A phenylalanine lies among the β-strands that form this site on a bacterial protein of the nuclear transport factor 2 family. The binder is a helical minibinder of 85 residues. All structures and binding outcomes described here are predicted, and none is measured.

Target sequence: MGRNGAHLEGVCRGARSVSFYDLLQRLVDAWHAGDAGGAAALFAQDAVYREPGREPLRGRAAIRDFMREFFANGSAVRVVVGDVLVDGETAFVAFTFAMRGEGGAPRQTMEMGALVRFGEGYITEWREYRG

Starting binder sequence: DEEIEKAFEEFLDSDDDDEEERKRLMKEFLKAIEEFVEENGLDSKSIRQLLYYLEVAEDDDDWDIFRKLVKFAKKQIKKALKKQQ

In silico complex, binder last:
Amino acid sequence: MGRNGAHLEGVCRGARSVSFYDLLQRLVDAWHAGDAGGAAALFAQDAVYREPGREPLRGRAAIRDFMREFFANGSAVRVVVGDVLVDGETAFVAFTFAMRGEGGAPRQTMEMGALVRFGEGYITEWREYRG
Amino acid sequence: DEEIEKAFEEFLDSDDDDEEERKRLMKEFLKAIEEFVEENGLDSKSIRQLLYYLEVAEDDDDWDIFRKLVKFAKKQIKKALKKQQ
Repeated sequence: MGRNGAHLEGVCRGARSVSFYDLLQRLVDAWHAGDAGGAAALFAQDAVYREPGREPLRGRAAIRDFMREFFANGSAVRVVVGDVLVDGETAFVAFTFAMRGEGGAPRQTMEMGALVRFGEGYITEWREYRG
Repeated sequence: DEEIEKAFEEFLDSDDDDEEERKRLMKEFLKAIEEFVEENGLDSKSIRQLLYYLEVAEDDDDWDIFRKLVKFAKKQIKKALKKQQ
């Protein structure tokens, strides 16, 4: 048996293999499907979701209920991801969010951003900004 | 170029517990970044979005978020400056 200073670090990295890019892709897929439960499942149990000008949503259940109501009132959602900047467990995402307006109004498109905290395979904080 | 990087580092190294001083620092630094971007013609969607969100964070008095956005803005501004050379 050779002298090897290796320890269990490699195994620990394997256990943390979910990247922010994987989380983001799953979130976008769930939004495109109108799947509030699937989207909320990507958030930690005690995650905080913050929109400008509103009280923060605290906890996975509150986030799910918010998204469920959002999808119940809108047409199909389309998200196009732009720049993604990641530093440790913090990310900034630029994206375009589009949906049809209520009552047959034209498609509304918003350029948005999010400052995201994440860890252990979950989003822990999502702070949304709108342009 | 070297002066803007030093300005970013000085802001990010500063940390003040006084909320009124934090408000002043955010306002002053945001204005400096906006002027630098305009003077250098930095035309990037990510820079425009980050400047907008810095303004929103300053309006919301959100020191922690403002500082994180400054780090991202620094990265995108450096990238844009290299493209001009």

The first candidate has proline in place of binder Leu50, which rests against target Phe92 from helix 3. Due to this substitution, the predicted interaction is undermined, and the starting design stays. No reliable binding geometry emerges, probably because proline disrupts the helix.

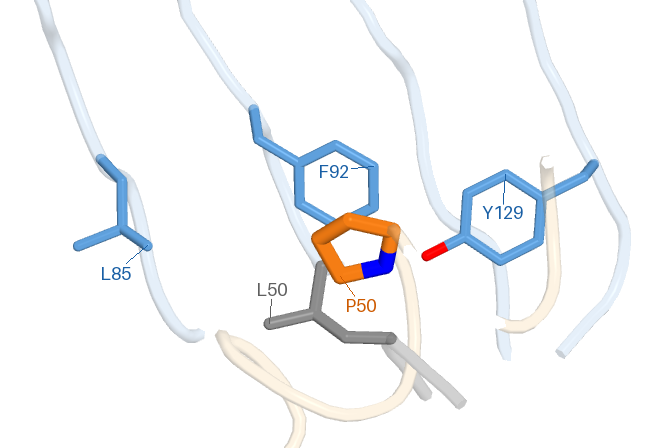
Proline in place of Leu50 near target Leu85, Phe92 and Tyr129, with the old side chain gray, the new one orange and target residues blue. Throughout, dashed lines are the polar contacts of just the one model drawn; the text follows the consensus of the predictions, so the two can differ.

Valine in place of Ile65 shortens a helix 4 side chain that contacts target Leu115. The modelled grip is much tighter, making this the best design so far. Val65 meets both Leu115 and Arg127 of the target, and binder Lys75 gains a hydrogen bond to the target's Val86 backbone. The smaller residue may let the helix sit closer.

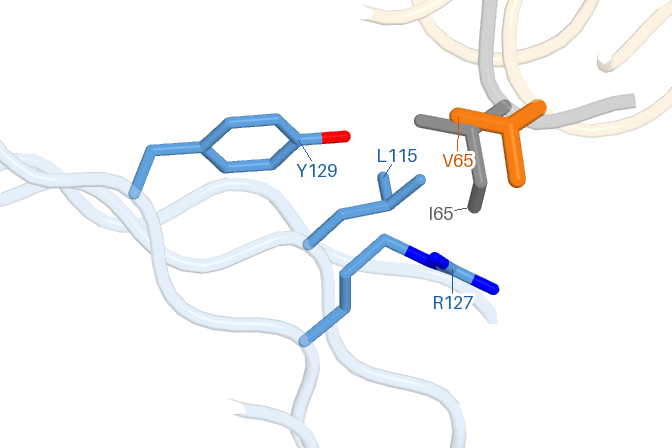
Valine in place of Ile65, with target Leu115, Arg127 and Tyr129.

Next comes isoleucine in place of Phe72, whose ring lies against target Leu85, Val86, Asp87, Thr90, Ala91, Phe92 and Leu115. Predicted binding falls sharply, and Phe72 stays. The complex has no dependable arrangement, suggesting that a branched side chain cannot cover this broad patch.

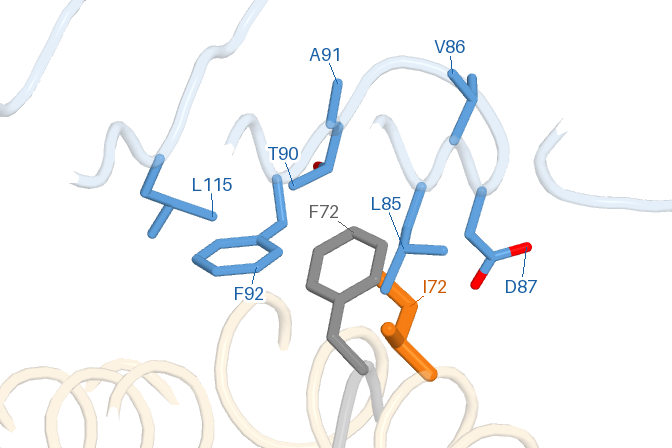
Isoleucine in place of Phe72, with target residues including Leu85, Phe92 and Leu115.

Valine in place of Ala57 enlarges a helix 3 residue that has no persistent target contact. Predicted affinity is severely compromised, so alanine is kept. Val57 makes no lasting contact either, but binder Lys68 and Phe72 lose target Leu115, and the Lys75 hydrogen bond disappears. The extra bulk may displace helix 4.

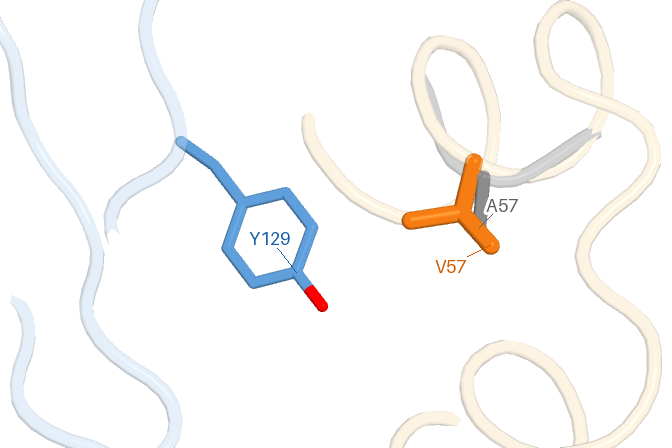
Valine in place of Ala57 near target Tyr129, with the old binder laid onto the new pose.

Tyrosine in place of Leu50 puts an aromatic ring at the contact with target Phe92. This is very harmful to computed binding and is discarded. Tyr50 reaches target Leu85 as well as Phe92, but may crowd the interface or bury its hydroxyl unfavorably.

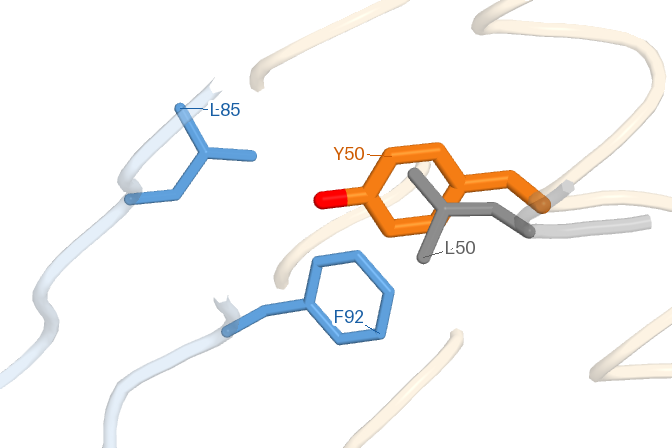
Tyrosine in place of Leu50, with target Leu85 and Phe92.

Another candidate pairs lysine in place of Tyr52, which grazes target Arg130, with isoleucine in place of Phe72 on the patch around Phe92. Expected binding decreases greatly, and neither is adopted. The binder finds no credible placement. Isoleucine did this alone, so the result says little about lysine.

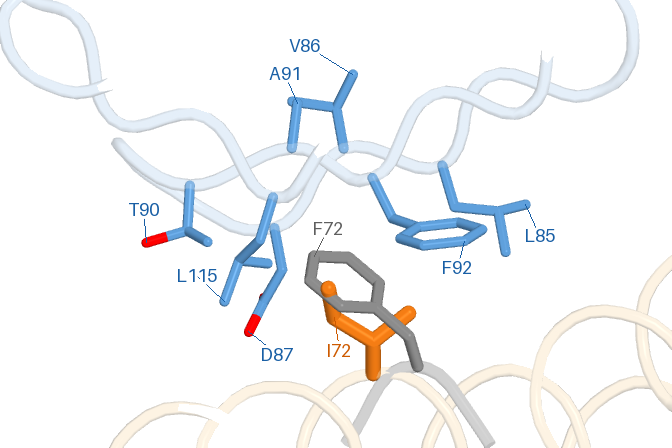
Isoleucine in place of Phe72 in the paired candidate, with target residues including Leu85, Phe92 and Leu115.

Glutamate goes in place of both Asp62, a loop residue salt-bridged to target Arg127, and Gln76, which contacts target Leu85. Due to the pair, the predicted interaction is weakened, and both are dropped. Glu62 only brushes Arg127, while Glu76 keeps Leu85 but approaches the negative charge of target Asp83. Either the lost bridge or the repulsion could be responsible.

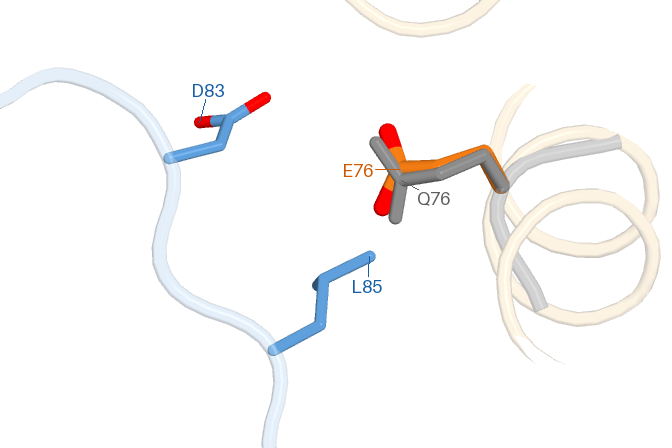
Glutamate in place of Gln76, with target Asp83 and Leu85.

Isoleucine in place of Asp62 removes the charge that pairs with target Arg127. The modelled grip is far looser, so aspartate remains. No trustworthy complex is obtained, consistent with the salt bridge helping to position the binder.

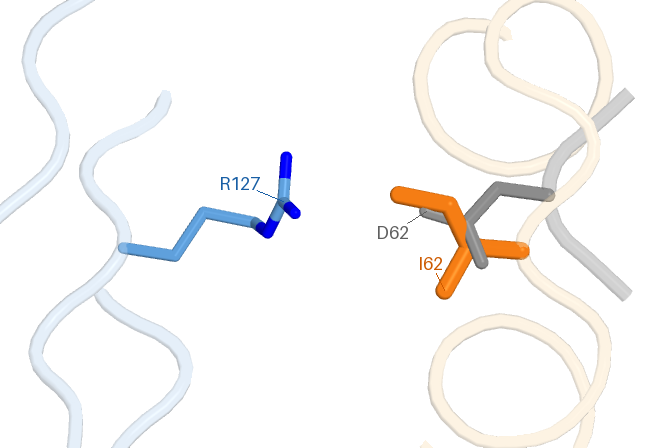
Isoleucine in place of Asp62, with target Arg127.

Tyrosine in place of Lys45, which forms a salt bridge with target Glu111, comes with asparagine in place of Phe72 on the patch around Phe92. Predicted binding drops steeply, and the pair is set aside. The binder's position becomes uncertain. A charge pair and a large nonpolar surface are removed together, so their effects cannot be separated.

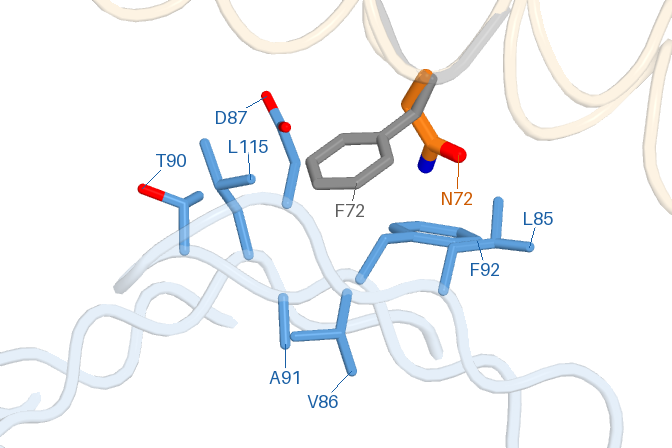
Asparagine in place of Phe72 near target Leu85, Phe92 and Leu115, with the variant laid onto the earlier design's pose.

Glutamate in place of Lys71 reverses a charge in marginal contact with target Asp87. Predicted affinity is compromised, and lysine is retained. Glu71 lies near Asp87, where the two carboxylates probably repel.

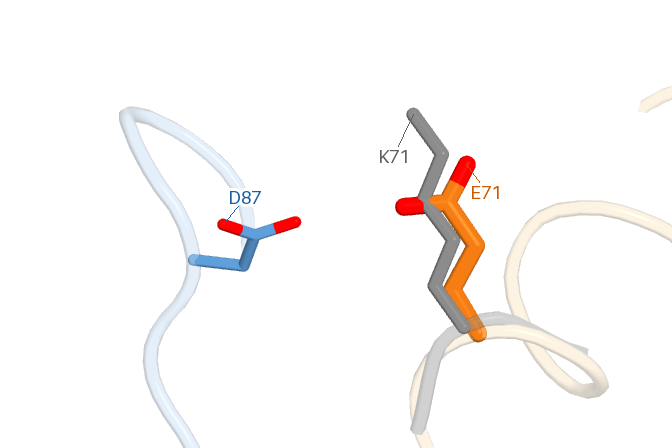
Glutamate in place of Lys71, with target Asp87.

Methionine in place of Phe72 offers a flexible nonpolar chain to the patch spanning target Leu85, Phe92 and Leu115. It does great harm to computed binding and is not kept. Met72 touches only target Leu85 and Thr90, although binder Ser46 gains packing against target Asp83. The ring's breadth appears to matter beyond hydrophobicity alone.

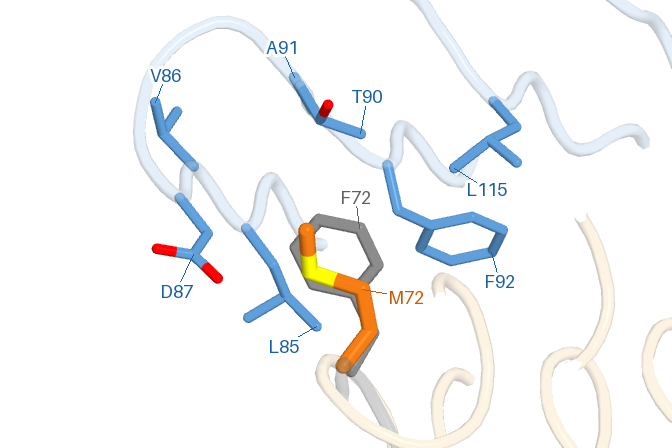
Methionine in place of Phe72, with target residues including Leu85, Thr90 and Phe92.

Threonine in place of Gln49, which hydrogen-bonds to the target backbone at Met112 and Gly131, accompanies arginine in place of Lys71, beside target Asp87. Expected binding decreases greatly, so neither carries forward. Thr49 trades those bonds for contact with Phe92, and Arg71 makes no stable contact. Binder Tyr53 gains a hydrogen bond to the target's Tyr129 backbone, while Lys75 loses its bond to Val86. Threonine's short reach is a plausible cause, but it is not tested alone.

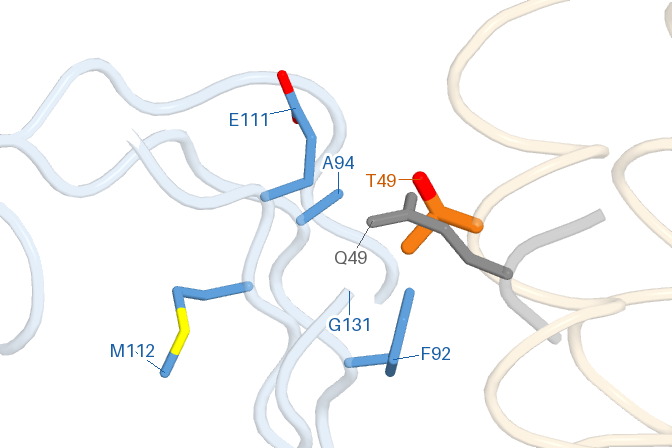
Threonine in place of Gln49, with target residues including Phe92, Met112 and Gly131.

Phenylalanine in place of Leu50 presents a ring without a hydroxyl to target Phe92. Due to this substitution, the predicted interaction is undermined, and leucine stays. Like tyrosine, Phe50 contacts target Leu85 and Phe92. Both rings fare worse than leucine, which suggests limited room, and the hydroxyl may explain tyrosine's larger penalty.

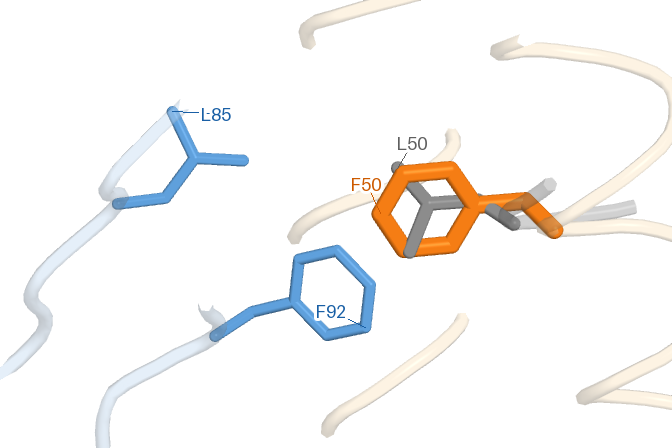
Phenylalanine in place of Leu50, with target Leu85 and Phe92.

Arginine in place of Glu34, in helix 2, is combined with asparagine in place of loop residue Asp61. Neither original residue consistently touches the target. The modelled grip is tighter, and this becomes the best design so far. The new residues also lack steady target contacts, leaving the gain unexplained. A less negative binder might suit the site's acidic residues, but neither substitution can be credited separately.

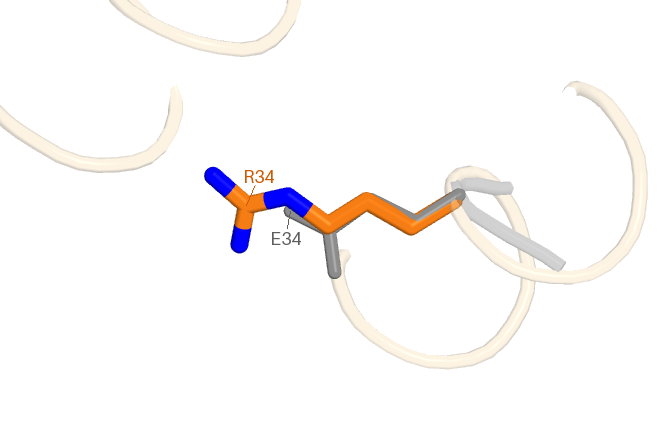
Arginine in place of Glu34, with no target residue close enough to be drawn.

Glutamate in place of Tyr52 alters a light contact with target Arg130. Predicted binding stays about level, and the substitution is not adopted. Glu52 merely skims target Gly131 and forms no salt bridge with Arg130.

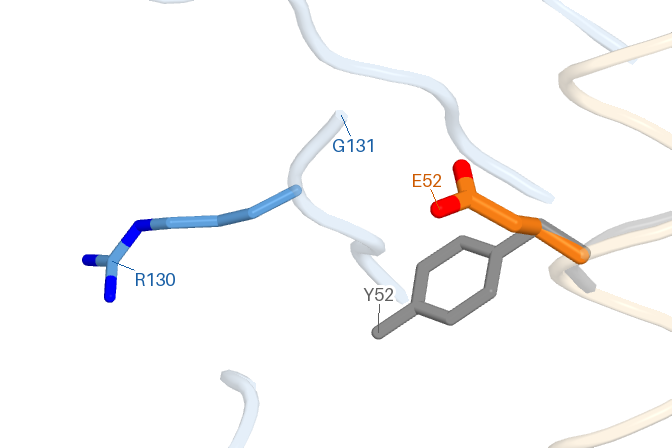
Glutamate in place of Tyr52, with target Arg130 and Gly131.

Lysine in place of Tyr52, this time alone, puts a positive charge at the same contact with target Arg130. Predicted affinity is improved, giving a new best design so far. Lys52 only grazes target Arg130 and Gly131, and these contacts do not account for the gain.

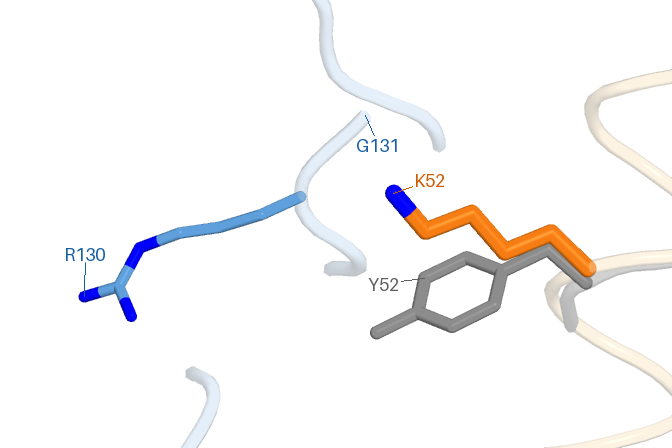
Lysine in place of Tyr52, with target Arg130 and Gly131.

Isoleucine in place of Phe72, whose ring still spans target Leu85, Phe92 and Leu115, is tested on this updated design. It is very harmful to computed binding and is dropped. Again no reliable complex forms, so the gains elsewhere apparently cannot make up for the ring.

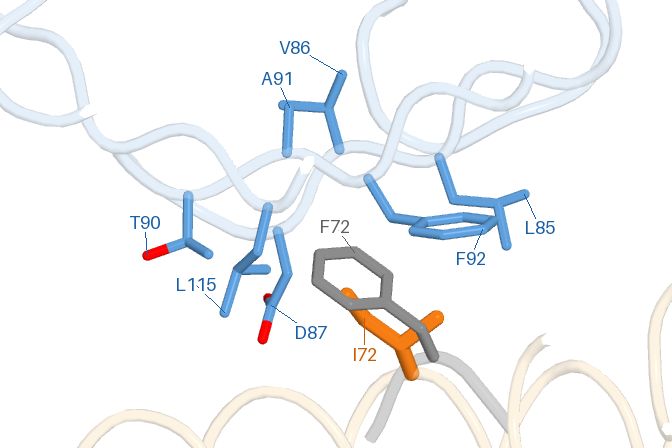
Isoleucine in place of Phe72 in the updated design, with target residues including Leu85, Phe92 and Leu115.

The best design overall carries arginine in place of Glu34, lysine in place of Tyr52, asparagine in place of Asp61 and valine in place of Ile65. Its interface is modelled with confidence, and it is predicted to bind far better than the starting design.

Final binder sequence: DEEIEKAFEEFLDSDDDDEEERKRLMKEFLKAIREFVEENGLDSKSIRQLLKYLEVAEDDNDWDVFRKLVKFAKKQIKKALKKQQ

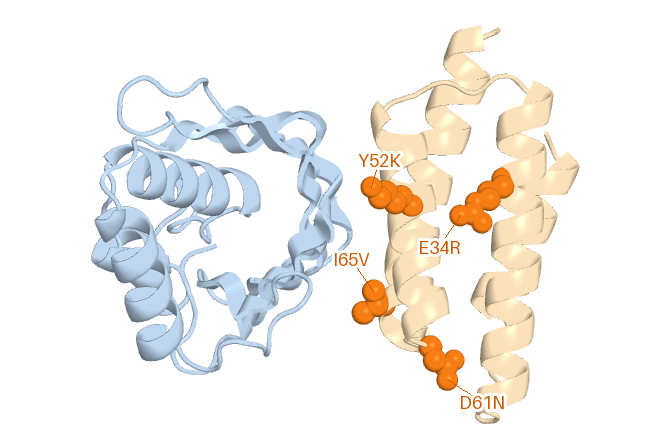
The final complex, with the target pale blue, the binder pale orange and side chains that differ from the start as orange spheres.

Against this target, the predictions favor closely fitted nonpolar side chains: phenylalanine at binder position 72 across target Leu85, Phe92 and Leu115, leucine at 50 against Phe92, valine at 65 against Leu115 and Arg127, and a small alanine at 57. Binder Tyr53, Val56 and Leu69, never varied, add packing against target Phe92, Tyr129 and Leu115, respectively.

Around this core, the favored design pairs binder Asp62 with target Arg127 and Lys45 with Glu111. Binder Ser46 hydrogen-bonds to target Asp83, while Gln49, Tyr53 and Lys75 bond to the target backbone. Lysine at 52 and the Arg34 and Asn61 pair are also favored, for unclear reasons. The predictions argue against replacing the ring at 72, proline or aromatics at 50, added bulk at 57 or 65, losing aspartate at 62, and an acidic residue facing target Asp87. Glutamate at 76 and threonine at 49 are also suspect, although each is tested only in a pair.